# Side-chain substitutions in a minibinder against a Salmonella enterica DUF1090 domain-containing protein

Target sequence: MKHHQRLYLFTTALLTLSGLAHAASPTGCAAKRLEVENQMSYAREHNNTHQIAGLQKALREIDEHCTDPQLLKQRQLKVEEKTRKVAERQTELDQARETGNPKKMAQKQKKLDHAREELQDARNALGQ

Starting minibinder sequence: SRFQYLMFMYYLYRKQDISEDTLYRFLAEVGEEDPPTARRAARIIRRLSDDDETEEDKAALRAA

Here is the predicted structure of the unmutated complex.
């Protein structure tokens, strides 16, 4: 009953769980936290005091409020929002093309290109 | 500066996972002590969000 073997079994199980967590690339809130920590290291190396202050607050907010289910939901809603924005910018460009005004067409094309970039960024965040 | 701080918080909102509620809480905190700075940042943030930014707005964000 007092076997080192029983103690090893419990210890091995705990170490295995810890090892799996450390070996995997983080996603969700853990990845968000890691990214903020990396930015903090950079800001400290460059003595960027306003960035350090902002990143400290961001880190606290993650620790206190982030959950993986809520983060995924927020990212999904962001993709939907950006999809609608692309559609709106496309309609605005189509309307500008009907006027034949080259300056207006260029302006609306620029806004459409930016909206497409934002949509791609929102989609990429889903996998993180 | 307080302005640079608010612009960096907007960058974090855009890229790094602070919520919109968190961003506006920090705007309000600065607004209690320095309303002109908070109003300036809020106007730039609105323009950036609406794709109506000026080159000066882009420069302010890059400098943050």

The site on this DUF1090 domain-containing protein is largely helical. Helices 1 and 2 of the 64-residue binder, with the loop between them, lie against the target stretch from His50 to Glu61. The end of binder helix 3 and the following loop face a charged target surface that includes Arg89, Lys111, His114 and Glu118.

None of these binders was made or assayed; all structures and binding effects are predictions. Substitutions always refer to the binder, and each variant is compared with the parent, the best design up to that point.

## Helices 4 and 1

K58L, in helix 4, is predicted to be strongly deleterious. Binder Lys58 sits near the similarly charged target Lys110, so leucine might be expected to relieve repulsion. The variant cannot be placed reliably on the target, however, and the contacts offer no explanation.

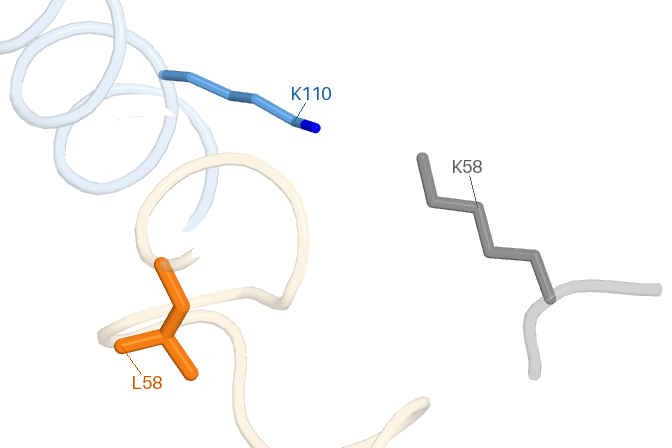
K58L overlaid on the parent's pose near target Lys110, with the old side chain gray, the new one orange and target residues blue. Throughout, dashed lines are the polar contacts of just the one model drawn; the text follows the consensus of the predictions, so the two can differ.

M9I, in helix 1, is disfavored by the calculation. Binder Met9 rests on target Gly54, whereas the isoleucine variant has no dependable binding pose. Flexible methionine may fit the backbone exposed at a glycine better than a shorter, β-branched side chain does.

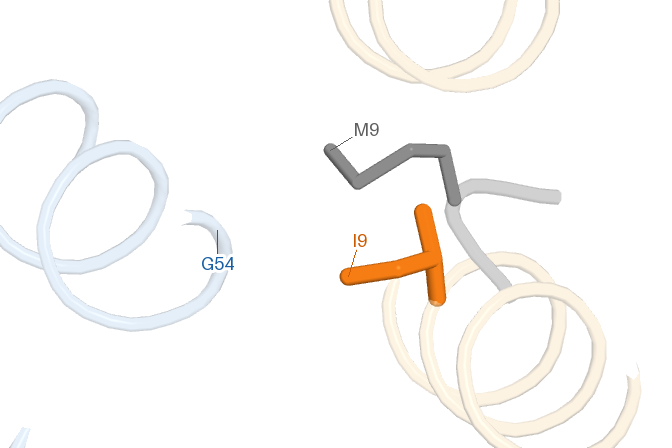
M9I beside target Gly54.

## The loops and the charged surfaces

Q16E+D51G, which alters two loops, is predicted to be highly beneficial and becomes the parent. Binder Gln16 only grazes target Lys32, while Glu16 forms salt bridges with target Lys32, Arg75 and Lys78 and a backbone hydrogen bond to Lys32. Removing binder Asp51 sacrifices salt bridges to target Lys85 and Arg89 and a hydrogen bond to His114, but also takes a negative charge away from target Glu118. Better charge matching or a more flexible loop could contribute, and the two substitutions cannot be credited separately.

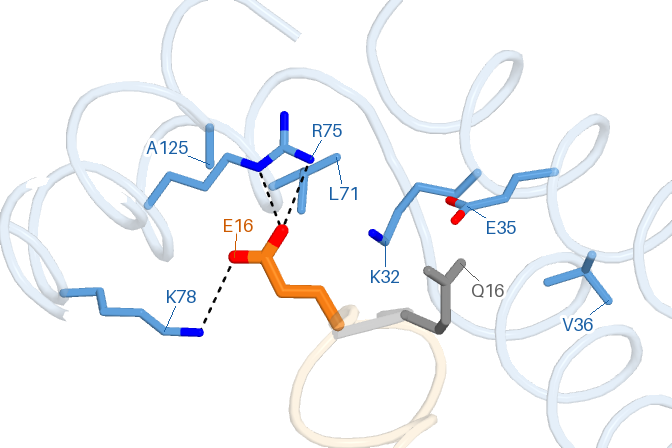
Q16E with target residues including Lys32, Arg75 and Lys78.

E16V is predicted to be neutral, and the parent keeps glutamate. Valine loses the salt bridges of binder Glu16 and only brushes the target helix around Lys32. The binder also shifts, and its Asp17 pairs with target Arg75, which may compensate for the missing charge.

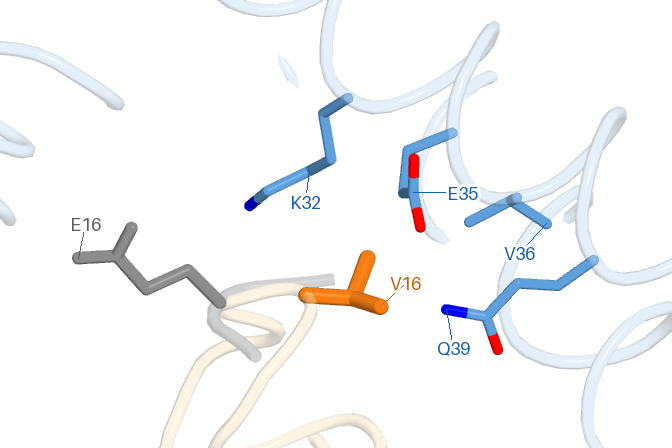
E16V near target Lys32, Glu35, Val36 and Gln39, with the parent overlaid on the variant's pose.

## Helix 1, the C-terminus and helix 3

The calculation strongly disfavors F8L, in helix 1. Binder Phe8 lies against target His50, Gln51 and Leu55. Leucine keeps target Leu55 and reaches Gln39 but leaves the other two, and binder Gln4 also loses target His50. The broad aromatic ring probably covers this patch in a way that leucine cannot.

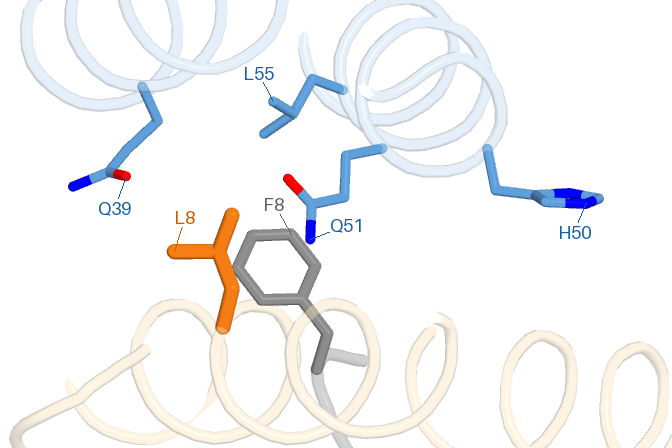
F8L among target Gln39, His50, Gln51 and Leu55.

A64H, at the C-terminus, is predicted to be deleterious. Both residues make the same backbone hydrogen bond to target Gln51, so the larger side chain adds no evident interaction. Binder Tyr11 loses its hydrogen bond to target Gln39, but the local contacts do not account for the result.

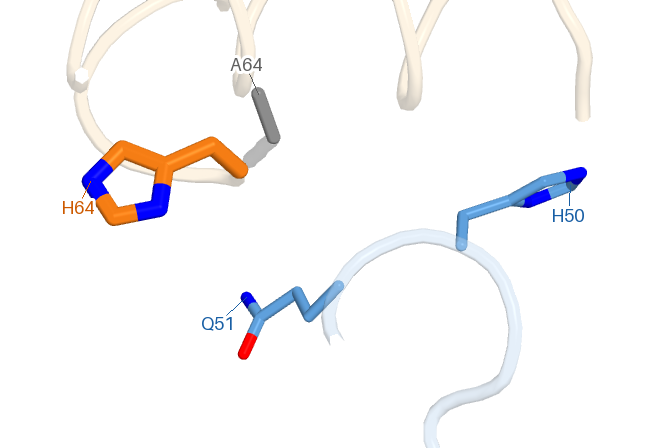
A64H beside target His50 and Gln51.

D50Y, at the end of helix 3, is heavily disfavored by the calculation. Binder Asp50 has only marginal contact with target Arg89, Lys111 and His114. Tyrosine gains a backbone hydrogen bond to target Lys111, but those from binder Leu48 and Glu53 to target His114 and Lys110 disappear, as does the salt bridge from binder Arg14 to target Glu118. Accommodating the ring may unseat the surrounding segment.

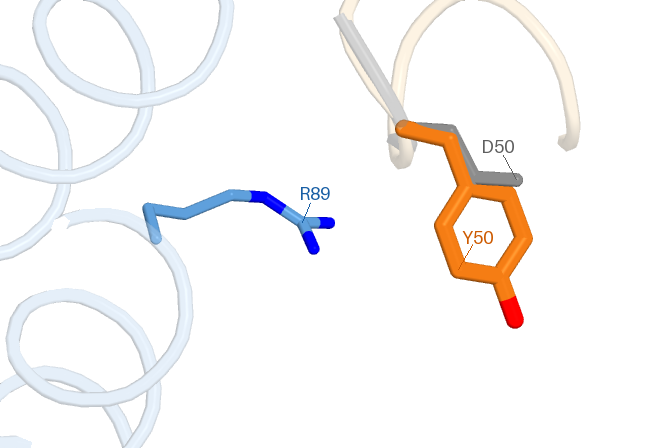
D50Y near target Arg89.

In helix 1, Y5L is predicted to be deleterious. Binder Tyr5 sits against target His50 and Ala53, whereas leucine merely skims target His50 and Gly54. Some distant contacts also lapse, including the hydrogen bond from binder Ser19 to target Glu61. Leucine seems to lack the reach needed here.

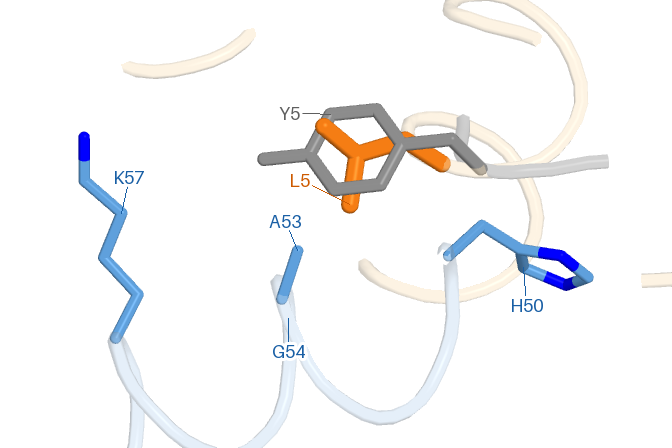
Y5L with target His50, Ala53, Gly54 and Lys57.

## The first loop and its flanking helices

E16Q+T22K, spanning the loop and helix 2, is predicted to be strongly deleterious. Binder Gln16 retains the backbone hydrogen bond to target Lys32 but cannot form glutamate's salt bridges. Binder Lys22 replaces threonine's hydrogen bond to target Glu61 with a salt bridge. Because uncharged valine is tolerated at position 16, the lost charge may not be the whole explanation, and either substitution could be responsible.

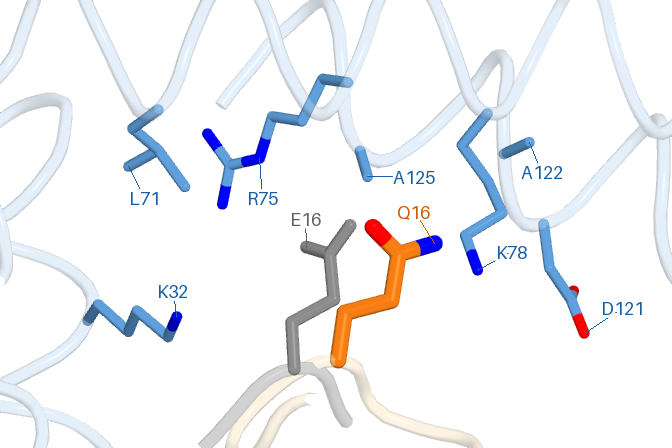
E16Q with target residues including Lys32, Arg75 and Lys78.

D17L, in the loop, is strongly favored by the calculation and is carried forward. Binder Asp17 forms a salt bridge with target Lys32 and touches Val36, but lies close to the negative target Glu35. Leucine nestles against both Glu35 and Val36. Relief of repulsion and better nonpolar packing appear to outweigh the lost ion pair.

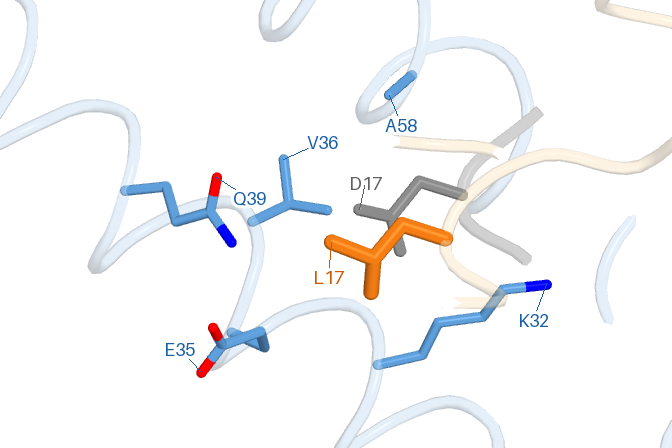
D17L with target residues including Lys32, Glu35 and Val36.

Y11T, in helix 1, is predicted to be neutral and is not retained. In this parent, binder Tyr11 hardly reaches target Gln39, and threonine makes no persistent contact. There is apparently little to lose by shortening this side chain.

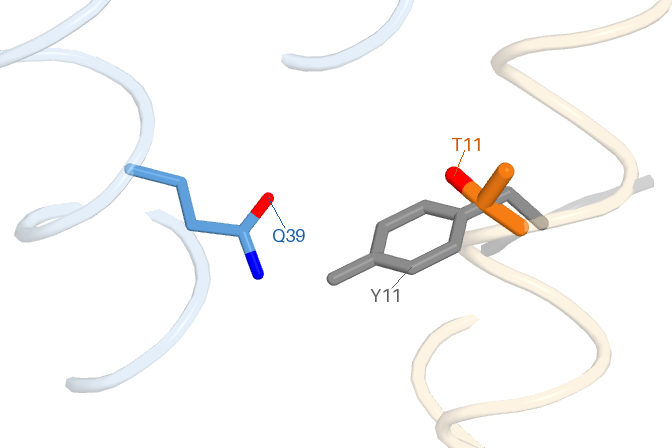
Y11T near target Gln39.

The calculation strongly disfavors L17E. Glutamate keeps leucine's contact with target Val36 and adds a hydrogen bond to target Gln39, but returns a negative charge to the vicinity of target Glu35. Both acidic residues thus fare much worse than leucine at binder position 17, consistent with repulsion.

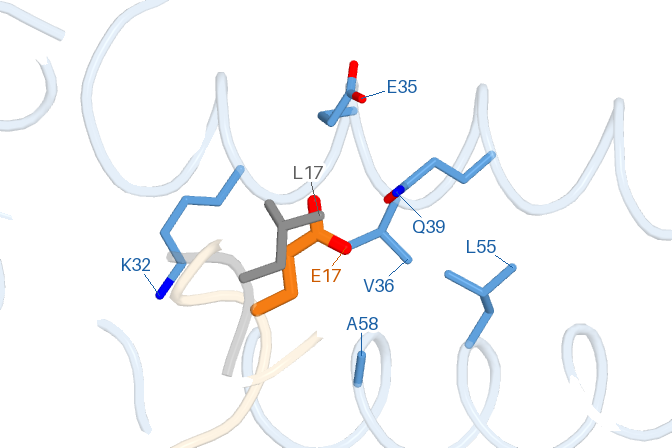
L17E with target residues including Glu35, Val36 and Gln39.

## Helices 2 and 3

R25N+D50P is predicted to be highly deleterious. In helix 2, asparagine gives up the salt bridge between binder Arg25 and target Glu61. In helix 3, proline presses on target His114, which aspartate only brushes. The pose moves, and binder Leu48 and Ala64 lose their backbone hydrogen bonds to the target. The missing charge, proline's constraint on the backbone, or both could be the cause.

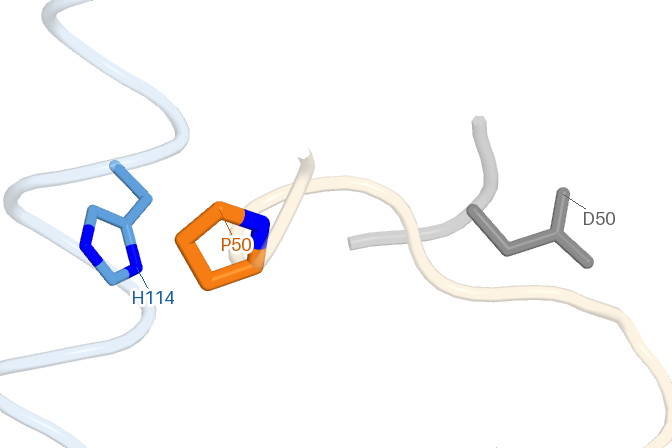
D50P beside target His114, with the parent overlaid on the variant's pose.

D50Q is neutral in the calculation, so aspartate stays. Glutamine makes the same glancing contacts with target Arg89, Lys111 and His114. Binder position 50 therefore seems not to need a negative charge, despite its basic surroundings.

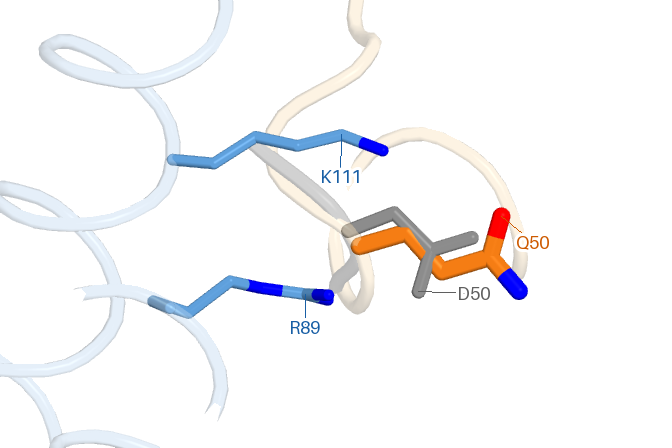
D50Q near target Arg89 and Lys111.

F26A, in helix 2, is predicted to be beneficial and enters the parent. Binder Phe26 leans on target Lys57, while alanine has no lasting target contact. Elsewhere, binder Tyr11 regains its hydrogen bond to target Gln39, binder Glu16 regains its backbone bond to target Lys32, and binder Leu12 moves from target Leu55 to Gly54. Although binder Tyr5 and Thr22 lose some packing, removing the ring may let the interface settle more comfortably.

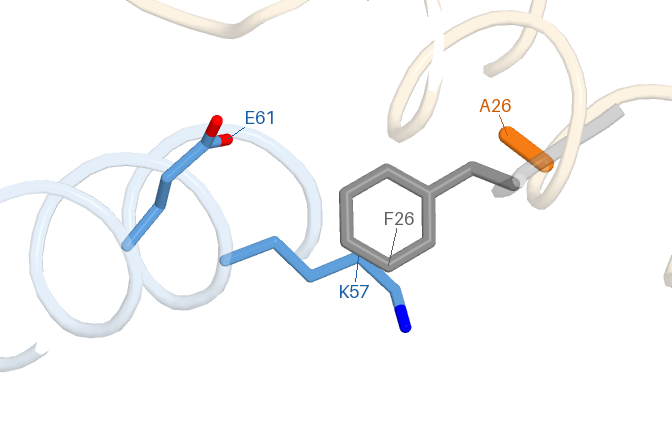
F26A near target Lys57 and Glu61.

## Helix 1, the first loop and helix 3

Q4T+L17Y is predicted to be neutral, leaving the parent unchanged. In helix 1, threonine touches target His50 as glutamine does. In the loop, tyrosine covers target Lys32, Glu35 and Val36 as leucine does. The preserved contacts suggest tolerance at both positions, although opposing effects could cancel.

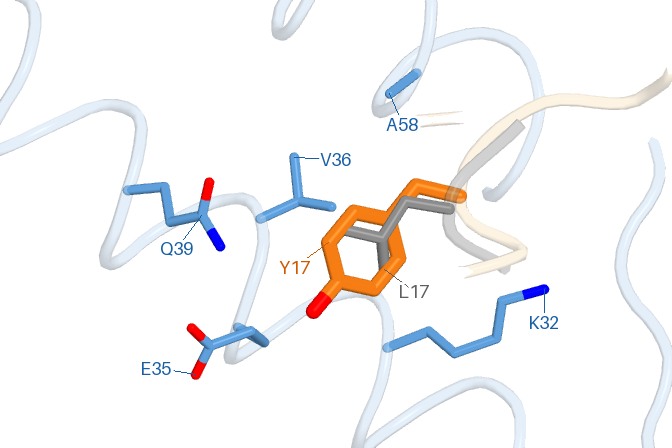
L17Y with target residues including Lys32, Glu35 and Val36.

E16K is disfavored by the calculation. The charge reversal removes the salt bridges from binder Glu16 to target Arg75 and Lys78, along with the backbone hydrogen bond to target Lys32. The lysine rests on target Ala125 instead, plausibly because the basic cluster repels it.

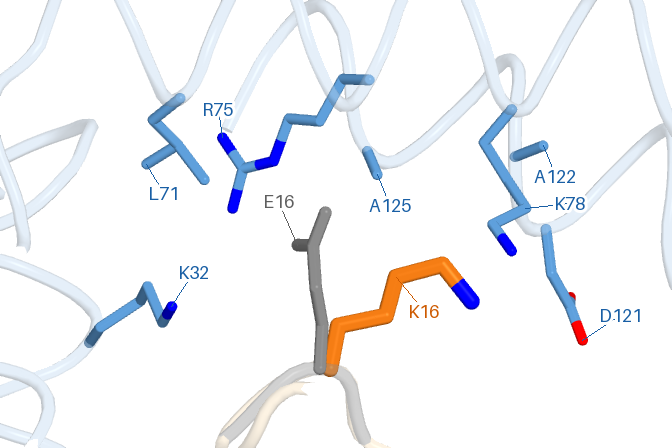
E16K with target residues including Lys32, Arg75, Lys78 and Ala125.

F8L+S49Y is predicted to be strongly deleterious. Binder Phe8 here spans target His50, Gln51, Gly54 and Leu55, while leucine reaches only His50 and Gln51. In helix 3, tyrosine exchanges serine's backbone hydrogen bond to target His114 for fleeting contacts with the nearby charged surface. F8L alone carries a large penalty in an earlier parent, so the contribution of S49Y is uncertain.

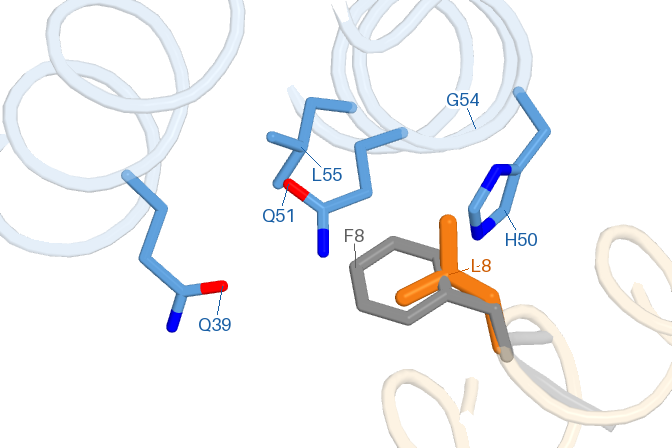
F8L with target Gln39, His50, Gln51, Gly54 and Leu55.

The calculation heavily disfavors I18Y, in the first loop. Binder Ile18 sits on target Ala58. Tyrosine keeps that contact, extends over target Gly54 and Lys57, and hydrogen-bonds to the Gly54 backbone, while binder Met9 loses its place on that glycine. The added contacts may come at the cost of crowding an occupied surface.

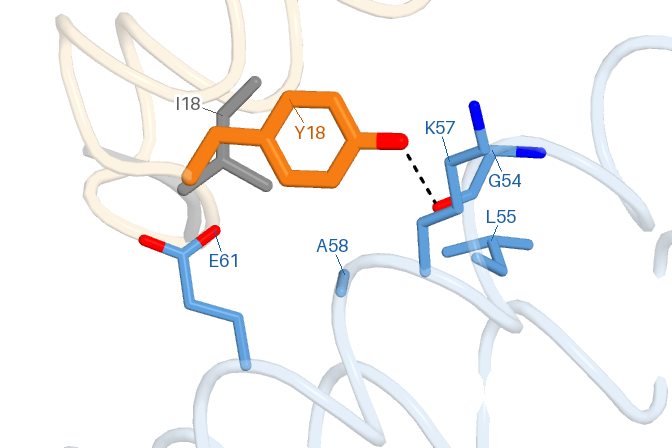
I18Y with target residues including Gly54, Lys57 and Ala58.

## The whole interface

The best design of the series carries Q16E+D17L+F26A+D51G. It is strongly favored over the starting design by the calculation, and its interface is modelled with confidence.

Its sequence: SRFQYLMFMYYLYRKELISEDTLYRALAEVGEEDPPTARRAARIIRRLSDGDETEEDKAALRAA

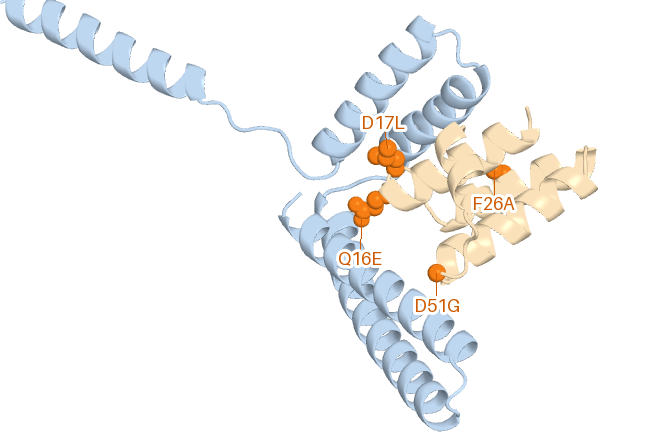
The final complex, with the target pale blue, the binder pale orange and side chains that differ from the start shown as orange spheres.

The predictions favor a binder whose first helix covers the target from His50 to Leu55 with large side chains. Aromatic residues are preferred to leucine at binder positions 5 and especially 8, and methionine to isoleucine at position 9. Beside them, compact binder Ile18 suits target Ala58, and alanine is preferred to phenylalanine at binder position 26.

In the first loop, the predictions favor an uncharged packing residue, leucine or perhaps tyrosine, at binder position 17 against target Glu35 and Val36. Glutamate at binder position 16 complements target Arg75 and Lys78, although valine is tolerated in a parent with an adjacent aspartate. Around the end of helix 3, the modelled interface uses backbone hydrogen bonds from binder Leu48, Ser49 and Glu53 to target His114 and Lys110, and a salt bridge from binder Asp52 to target Lys111. Binder position 50 accepts aspartate or glutamine, and position 11 tolerates threonine where tyrosine makes little contact.

The predictions argue against an acid at binder position 17, lysine at 16, tyrosine at 18 or 50, and, for reasons that remain unclear, leucine at 58. They favor side chains that fit without displacing neighboring interactions over those that simply add contacts.